# Shaping a minibinder against an HTH cro/C1-type domain

The target is an HTH cro/C1-type domain-containing protein from Bacillota.

Target sequence: MKKGTTGQGNRLATLRVERGLGQRELSDKSGVNIRQIQSFESGERDIANAALKTALRLADALDVHPRELIGE

Starting minibinder, 74 residues: MSKAEKARAKMFAQFIELAEEMGEDEEAGADVDPETVTPAQLASMSYRQGLGIMLRLNRKDPKKAYEMFAKVMQ

Structure prediction before any mutation:
């Protein structure tokens, strides 16, 4: 599996899939670039280090509290 | 209220709740004056830095804090 991504990247993908959204659909709904979504889910980037706007838009699009997405 | 305004108010409330839970133990963004920070600066800052700045601004002037948040989320 992916190195260094236990939890956060998988959390985003899990929440997205539970809502029946593809990555493109989440990108359209949140206004977050699909490349960023892909990088978060692959573990290439840590969503906790993302810009404030990016993290909050993803949480809103998924209809979850930001703590569910960012954690810790 | 419009749909967009309701969504923004919800996001702001959740954001402040999270900031209160996390931000007091960290002085992230302490070198940034909340009275002179711009929406563009906040939009480019990390999530953690933004939490600290917005919490400090909200404690001083909640109306301005919401206005700043709304501009960042545009």
């Amino acid at each position: 599996m992916k190195k260094g991504t236990t939890g956060q990247g998988n959390r985003l993908a899990t929440l997205r899939v539970e809502r029946g959204l593809g990555q493109r659909e989440l990108s359209d709904k949140s206004g977050v670039n699909i490349r960023q979504i892909q990088s978060f889910e692959s573990g290439e980037r840590d969503i906790a280090n993302a810009a404030l706007k990016t993290a909050l838009r993803l949480a809103d699009a998924l209809d979850v509290h930001p703590r569910e997405l960012i954690g810790e | 209220m419009s749909k967009a305004e309701k969504a923004r108010a919800k996001m702001f409330a959740q954001f402040i709740e999270l900031a209160e839970e996390m931000g007091e133990d960290e002085e992230a963004g302490a070198d940034v004056d909340p009275e002179t920070v711009t929406p563009a600066q906040l939009a480019s800052m990390s999530y953690r830095q933004g939490l600290g700045i917005m919490l400090r601004l909200n404690r001083k002037d909640p109306k301005k804090a919401y206005e700043m948040f709304a501009k960042v989320m545009q």

All structures and outcomes here come from comparing computed predictions, and none has been measured.

## The hydrophobic patch around the target's Leu52 and Leu56

What happens when the starting design receives the replacements Y47H and M73E? The binder's Tyr47 rests on the target's Leu52 and Ile70 and shares a backbone hydrogen bond with Ala50. Its Met73 lies against the target's Lys53 and Leu56 and bonds through its backbone to Arg57. The variant ranks lower, so the starting design remains the template for further changes. No reliable binding pose emerges. Polar side chains may suit this greasy surface poorly, though neither replacement can be blamed alone.

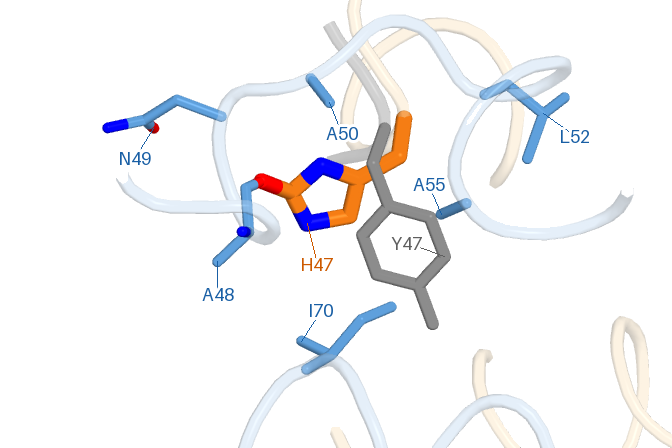
Y47H near the target's Ala50, Leu52 and Ile70, with the old side chain in gray, the new one in orange and target residues in blue. Each close-up shows one of several predicted models, with close polar atoms joined by dashes; the text goes by what most predictions agree on, which may be fewer bonds.

How do M11L and F15L fare in the binder's first helix? Met11 touches the target's Asp60, while Phe15 covers its Leu52 and Leu56. This design is predicted to bind better and becomes the template. Leu11 reaches the target's Pro66 as well as Asp60, and Leu15 keeps only Leu56. The binder's Leu42 and Ala43 now meet the target's Leu52 and Lys53, although the salt bridge from binder Lys10 to target Asp63 is lost. The leucines may let the binder settle differently against the patch.

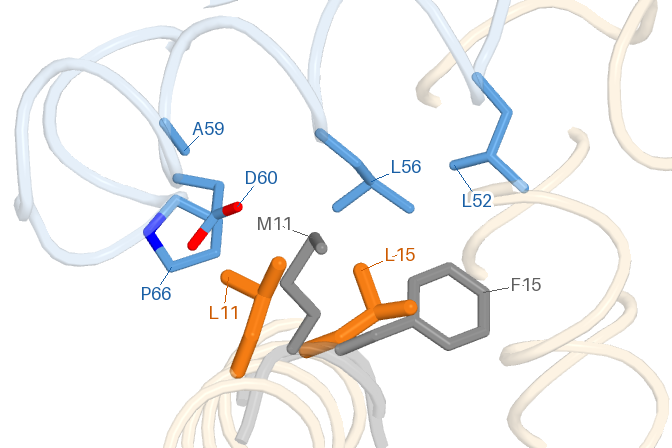
M11L and F15L beside the target's Leu52, Leu56, Asp60 and Pro66.

What do A13R and Y47I do together? The binder's Ala13 has no lasting contact with the target. Tyr47 now touches the target's Ala48, Leu52, Ala55 and Ile70 and hydrogen bonds to the backbones of Ala50 and Pro66. The pair far outperforms the template in silico and is carried forward. Arg13 stays off the interface, while Ile47 nestles among the target's Ala48, Ala50, Ala55 and Ile70. A compact, branched side chain probably fits here well enough to outweigh the lost hydrogen bonds, though Arg13 could contribute indirectly.

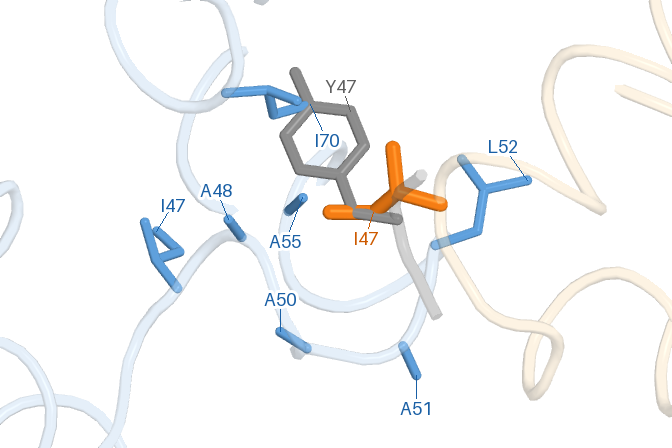
Y47I among the target's Ala48, Ala50, Leu52, Ala55 and Ile70.

How does the patch respond to the larger side chains of A43V and I47F? The binder's Ala43 leans on the target's Lys53 and shares a backbone hydrogen bond with it, while Ile47 sits among the target's alanines and Ile70. The result is predicted to bind worse and is set aside. Phe47 touches the patch broadly, but Val43 only grazes the target's Ala51, and the backbone bond from binder Met45 to target Leu52 disappears. Added bulk may push this stretch of backbone out of place.

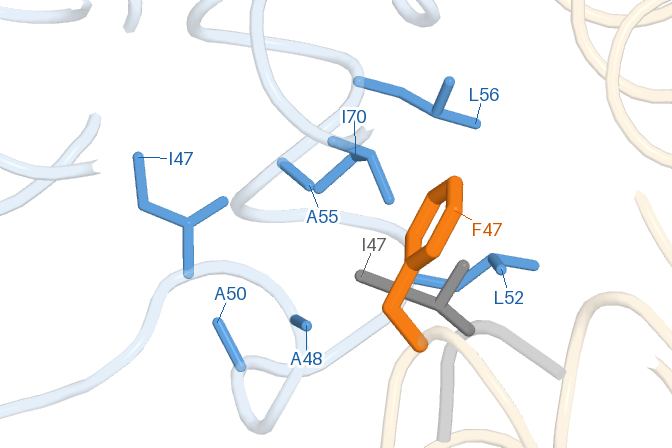
I47F with the target's Ala48, Leu52, Ala55, Leu56 and Ile70.

## In and around the pocket at the target's Ala50

Do S44G and K60L matter? The binder's Ser44 only brushes the target's Ala51, and its Lys60 has no regular partner on the target. The design ranks about level with the template, which is retained. Gly44 still brushes Ala51 and Leu60 stays clear of the target, consistent with the unchanged ranking, although binder Ile47 gains a backbone hydrogen bond to target Ala50.

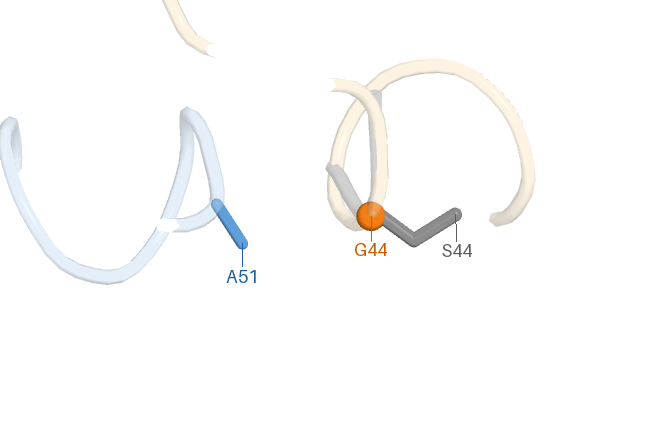
S44G next to the target's Ala51.

What if S44G comes with L51A instead? Ser44 has that same faint contact, and the binder's Leu51 does not consistently reach the target. This step ranks higher and supplies the new template. Gly44 loses its contact, and the binder's new Ala51 only skims the target's Leu52. Elsewhere, binder Leu15 trades the target's Leu56 for Leu52, binder Ser46 meets target Asn49, and Ile47 gains the backbone bond to Ala50, while some packing on target Pro66 is lost. The previous step points toward L51A, perhaps acting through repacking, but it is never tested alone.

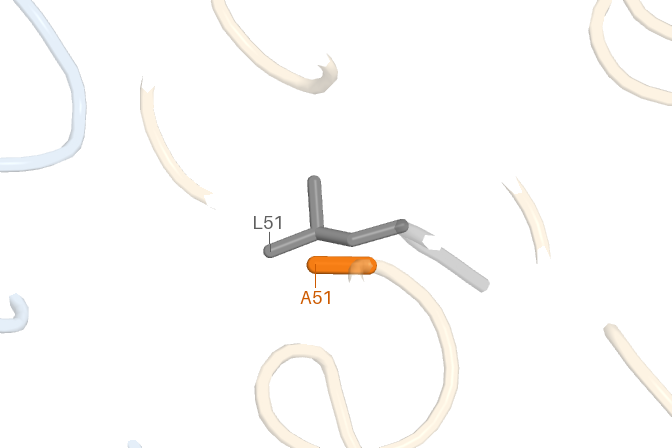
L51A in the binder, with no target residue near enough to be drawn.

What comes of the conservative pair I47L and K64R? The binder's Ile47 now contacts the target's Ala48, Leu52, Ala55, Leu56 and Ile70, whereas its Lys64 is off the interface. The variant underperforms in silico and is dropped. Leu47 keeps the backbone bond to Ala50 but loses both target leucines, and Arg64 finds no partner. Isoleucine branches closer to the backbone than leucine does, so shape probably matters here even at equal size.

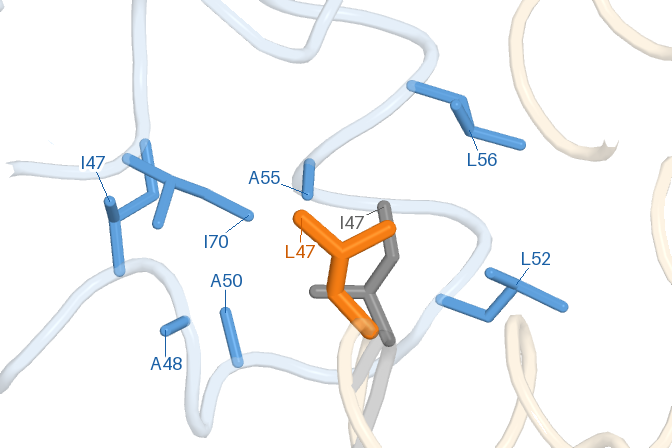
I47L amid the target's Ala48, Leu52, Ala55, Leu56 and Ile70.

Does I47L behave differently alongside D25A? Asp25 lies in a binder loop without a stable target contact, while Ile47 fills the pocket as before. This design also ranks lower, leaving the template unchanged. Ala25 makes no contact, and Leu47 again misses the target's Leu52 and Leu56. The same loss with a different companion makes I47L the likely cause.

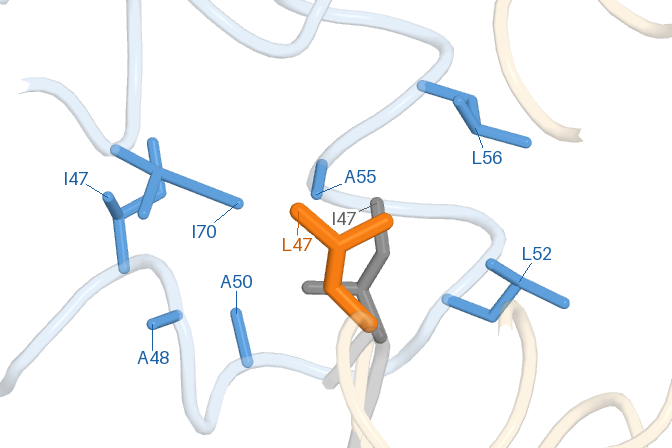
I47L with the target's Ala50, Leu52, Leu56 and Ile70.

## The first helix and the target's Asp60 to Arg67

What is the effect of A7R with G29A? Neither the binder's Ala7 nor its Gly29 normally touches the target. Predicted binding is about the same, and the template stays. Arg7 forms a salt bridge with the target's Asp60, while Ala29 remains out of contact. Charged groups give up favorable interactions with water when they pair, which may explain why the bridge brings no clear gain.

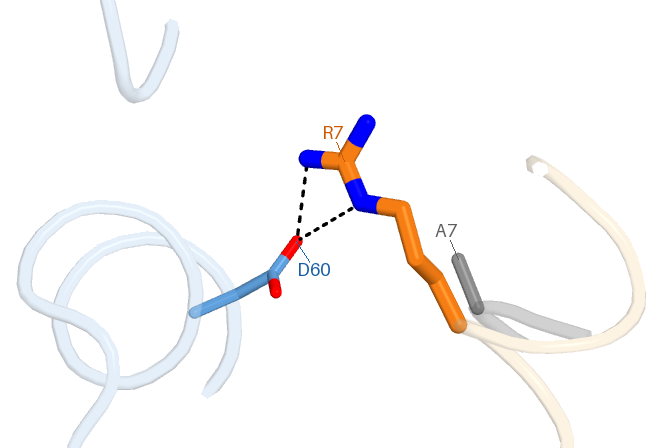
A7R beside the target's Asp60.

How does the helix take Q14K and L18A? The binder's Gln14 lies against the target's His65 and Pro66, and Leu18 against the target's Arg67 and Ile70. The design ranks far lower and is discarded. Lys14 keeps the same neighbors, but Ala18 merely grazes His65, and the template's salt bridge from binder Lys10 to target Asp63 is lost. Removing leucine's hydrophobic bulk is a plausible cost, as is adding positive charge near Lys10.

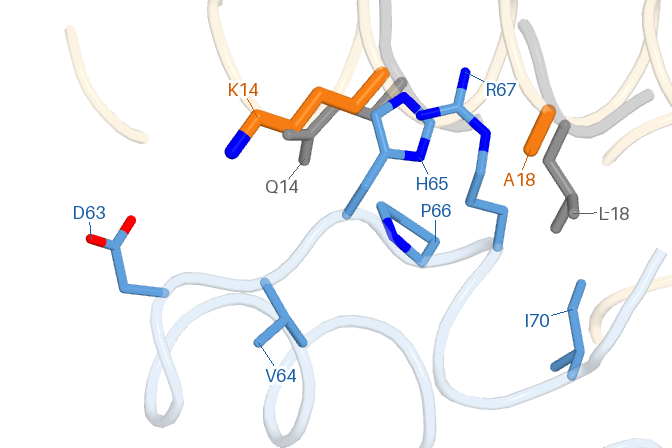
Q14K and L18A with the target's Asp63, His65, Pro66, Arg67 and Ile70.

What follows when L15F restores the original phenylalanine, together with R48T? The binder's Leu15 touches the target's Leu52, and Arg48 lightly contacts the target's Ala48 and Ile70. The pair is predicted to bind worse and is not kept. Phe15 spans the target's Leu52 and Leu56, while Thr48 leaves the interface. Binder Ser46 loses target Asn49, and binder Ile47 loses target Leu56 and its bond to Ala50. Either replacement could be disturbing the fit around the pocket.

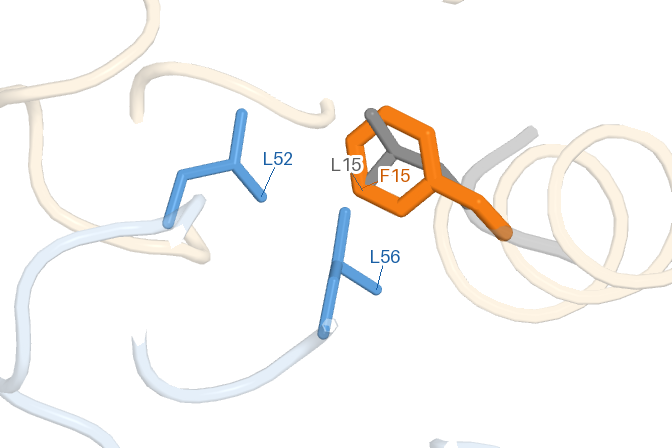
L15F next to the target's Leu52 and Leu56.

What about shortening two side chains with L11V and Q14S? The binder's Leu11 rests on the target's Asp60, and Gln14 on the target's His65 and Pro66. This step underperforms in silico, so the template holds. Both new residues keep those partners, and Val11 adds the target's Leu56. The contacts do not explain the result, though valine and serine generally favor helices less than the residues they replace.

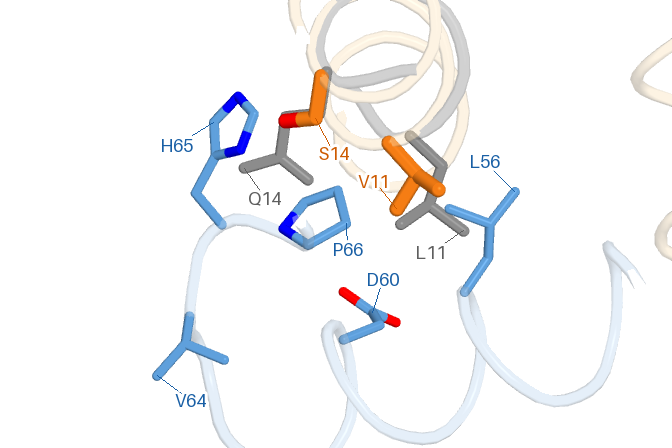
L11V and Q14S near the target's Leu56, Asp60, His65 and Pro66.

## The polar rim and the pocket

How do E21Y and I47L work in combination? The binder's Glu21 forms a salt bridge with the target's Arg67, and Ile47 spans the hydrophobic pocket. The variant is predicted to bind far worse and is left behind. Tyr21 touches Arg67 without pairing charges, while Leu47 retains only the target's Ala55 and the backbone bond to Ala50. The drop exceeds those of the earlier I47L steps, suggesting that the salt bridge matters.

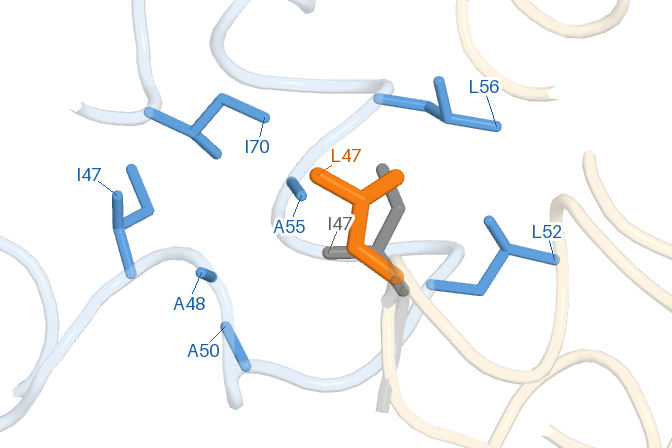
I47L among the target's Ala50, Leu52, Ala55 and Ile70.

Where do E17M and Q74N lead? The binder's Glu17 hydrogen bonds to the target's His65, and its terminal Gln74 bonds through the backbone to the target's Lys53. The design underperforms by a wide margin in silico and is not adopted. Both bonds give way to glancing contacts, and binder Ile47 loses target Leu56. These polar links may steady the interface, but their contributions cannot be separated.

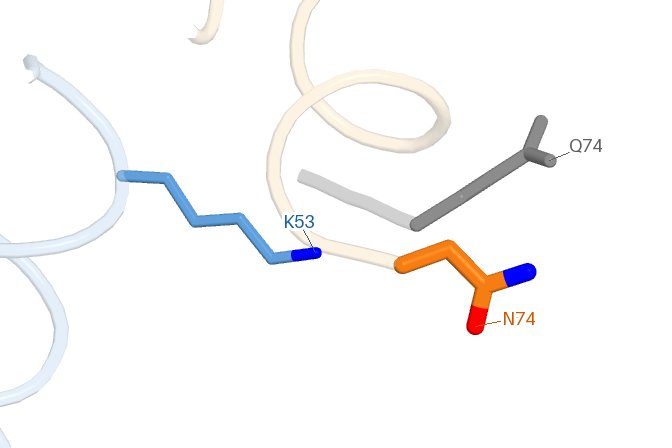
Q74N beside the target's Lys53.

What happens with E21A and I47L? In the template, Glu21 pairs with the target's Arg67 while Ile47 occupies the pocket. The variant ranks far below the template, which stays in place. Ala21 has no lasting target contact, and Leu47 again holds only the target's Ala55 and Ala50. Both a large and a small uncharged residue at position 21 deepen the drop seen with I47L, which points to the negative charge as the useful feature.

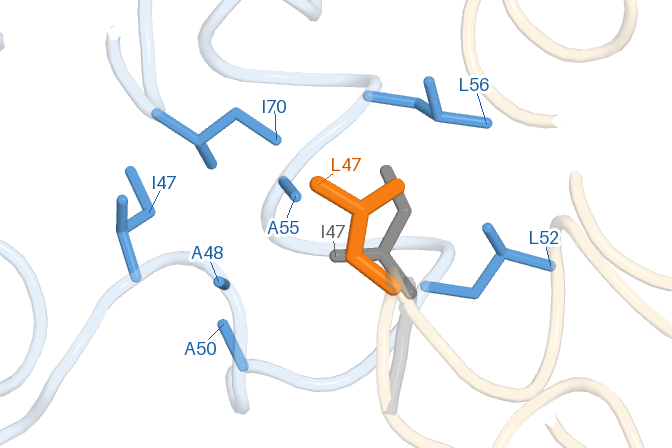
I47L near the target's Ala48, Ala50, Ala55 and Leu56.

How does Q14K fare with I47Y, which brings back the starting tyrosine? The binder's Gln14 sits against the target's His65 and Pro66, and Ile47 touches the target's Ala48, Leu52, Ala55, Leu56 and Ile70. The pair is predicted to bind much worse and is not carried forward. Tyr47 keeps Leu52, Ile70 and the backbone bond to Ala50 but loses the rest. Lys14 keeps its neighbors and adds a backbone bond to His65, yet binder Lys10 again loses target Asp63. Poorer pocket fit and the added charge may both contribute.

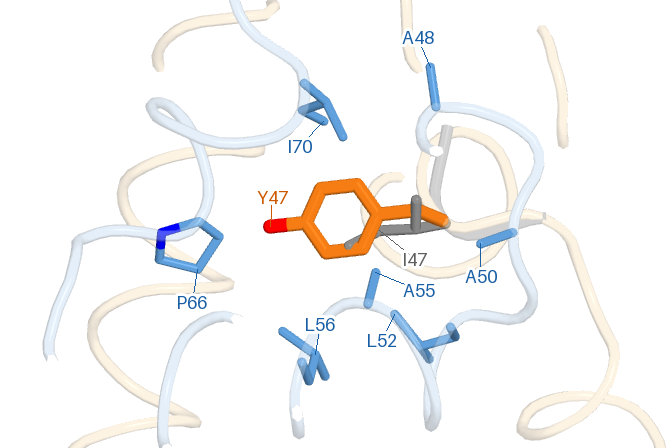
I47Y with the target's Ala50, Leu52, Leu56, Pro66 and Ile70.

## What this target wants from a binder

The best design carries M11L, A13R, F15L, S44G, Y47I and L51A. It ranks far higher than the start, and its interface is predicted with confidence.

Final sequence: MSKAEKARAKLFRQLIELAEEMGEDEEAGADVDPETVTPAQLAGMSIRQGAGIMLRLNRKDPKKAYEMFAKVMQ

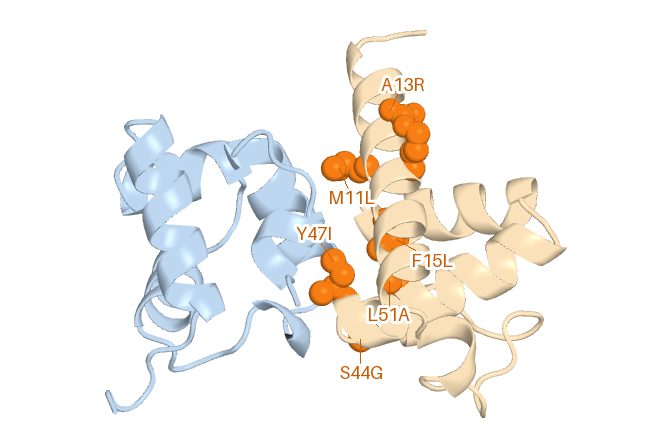
The final complex, with the target in pale blue, the binder in pale orange and side chains that differ from the start as orange spheres.

The predictions favor isoleucine at binder position 47, set among the target's Ala48, Leu52, Ala55, Leu56 and Ile70. Backbone hydrogen bonds from binder positions 45 and 47 to the target's Leu52 and Ala50 frame this pocket. Leucines at binder positions 11, 15 and 18 extend the packing, while the binder's Phe69 and Met73 cover the target's Leu56.

Around that core, the favored designs keep polar partners: binder Glu21 for target Arg67, Glu17 for target His65, Gln14 for target His65 and Pro66, Lys10 for target Asp63, and the Gln74 backbone for target Lys53. Of these, the negative charge at position 21 has the clearest support.

The predictions argue against leucine or aromatic rings at binder position 47, lysine at 14, and trimming Leu18 to alanine, with the caution that every replacement was tested as part of a pair. Extra contacts alone do not ensure a higher ranking. What the predictions reward is a closely fitted hydrophobic core with its polar rim intact.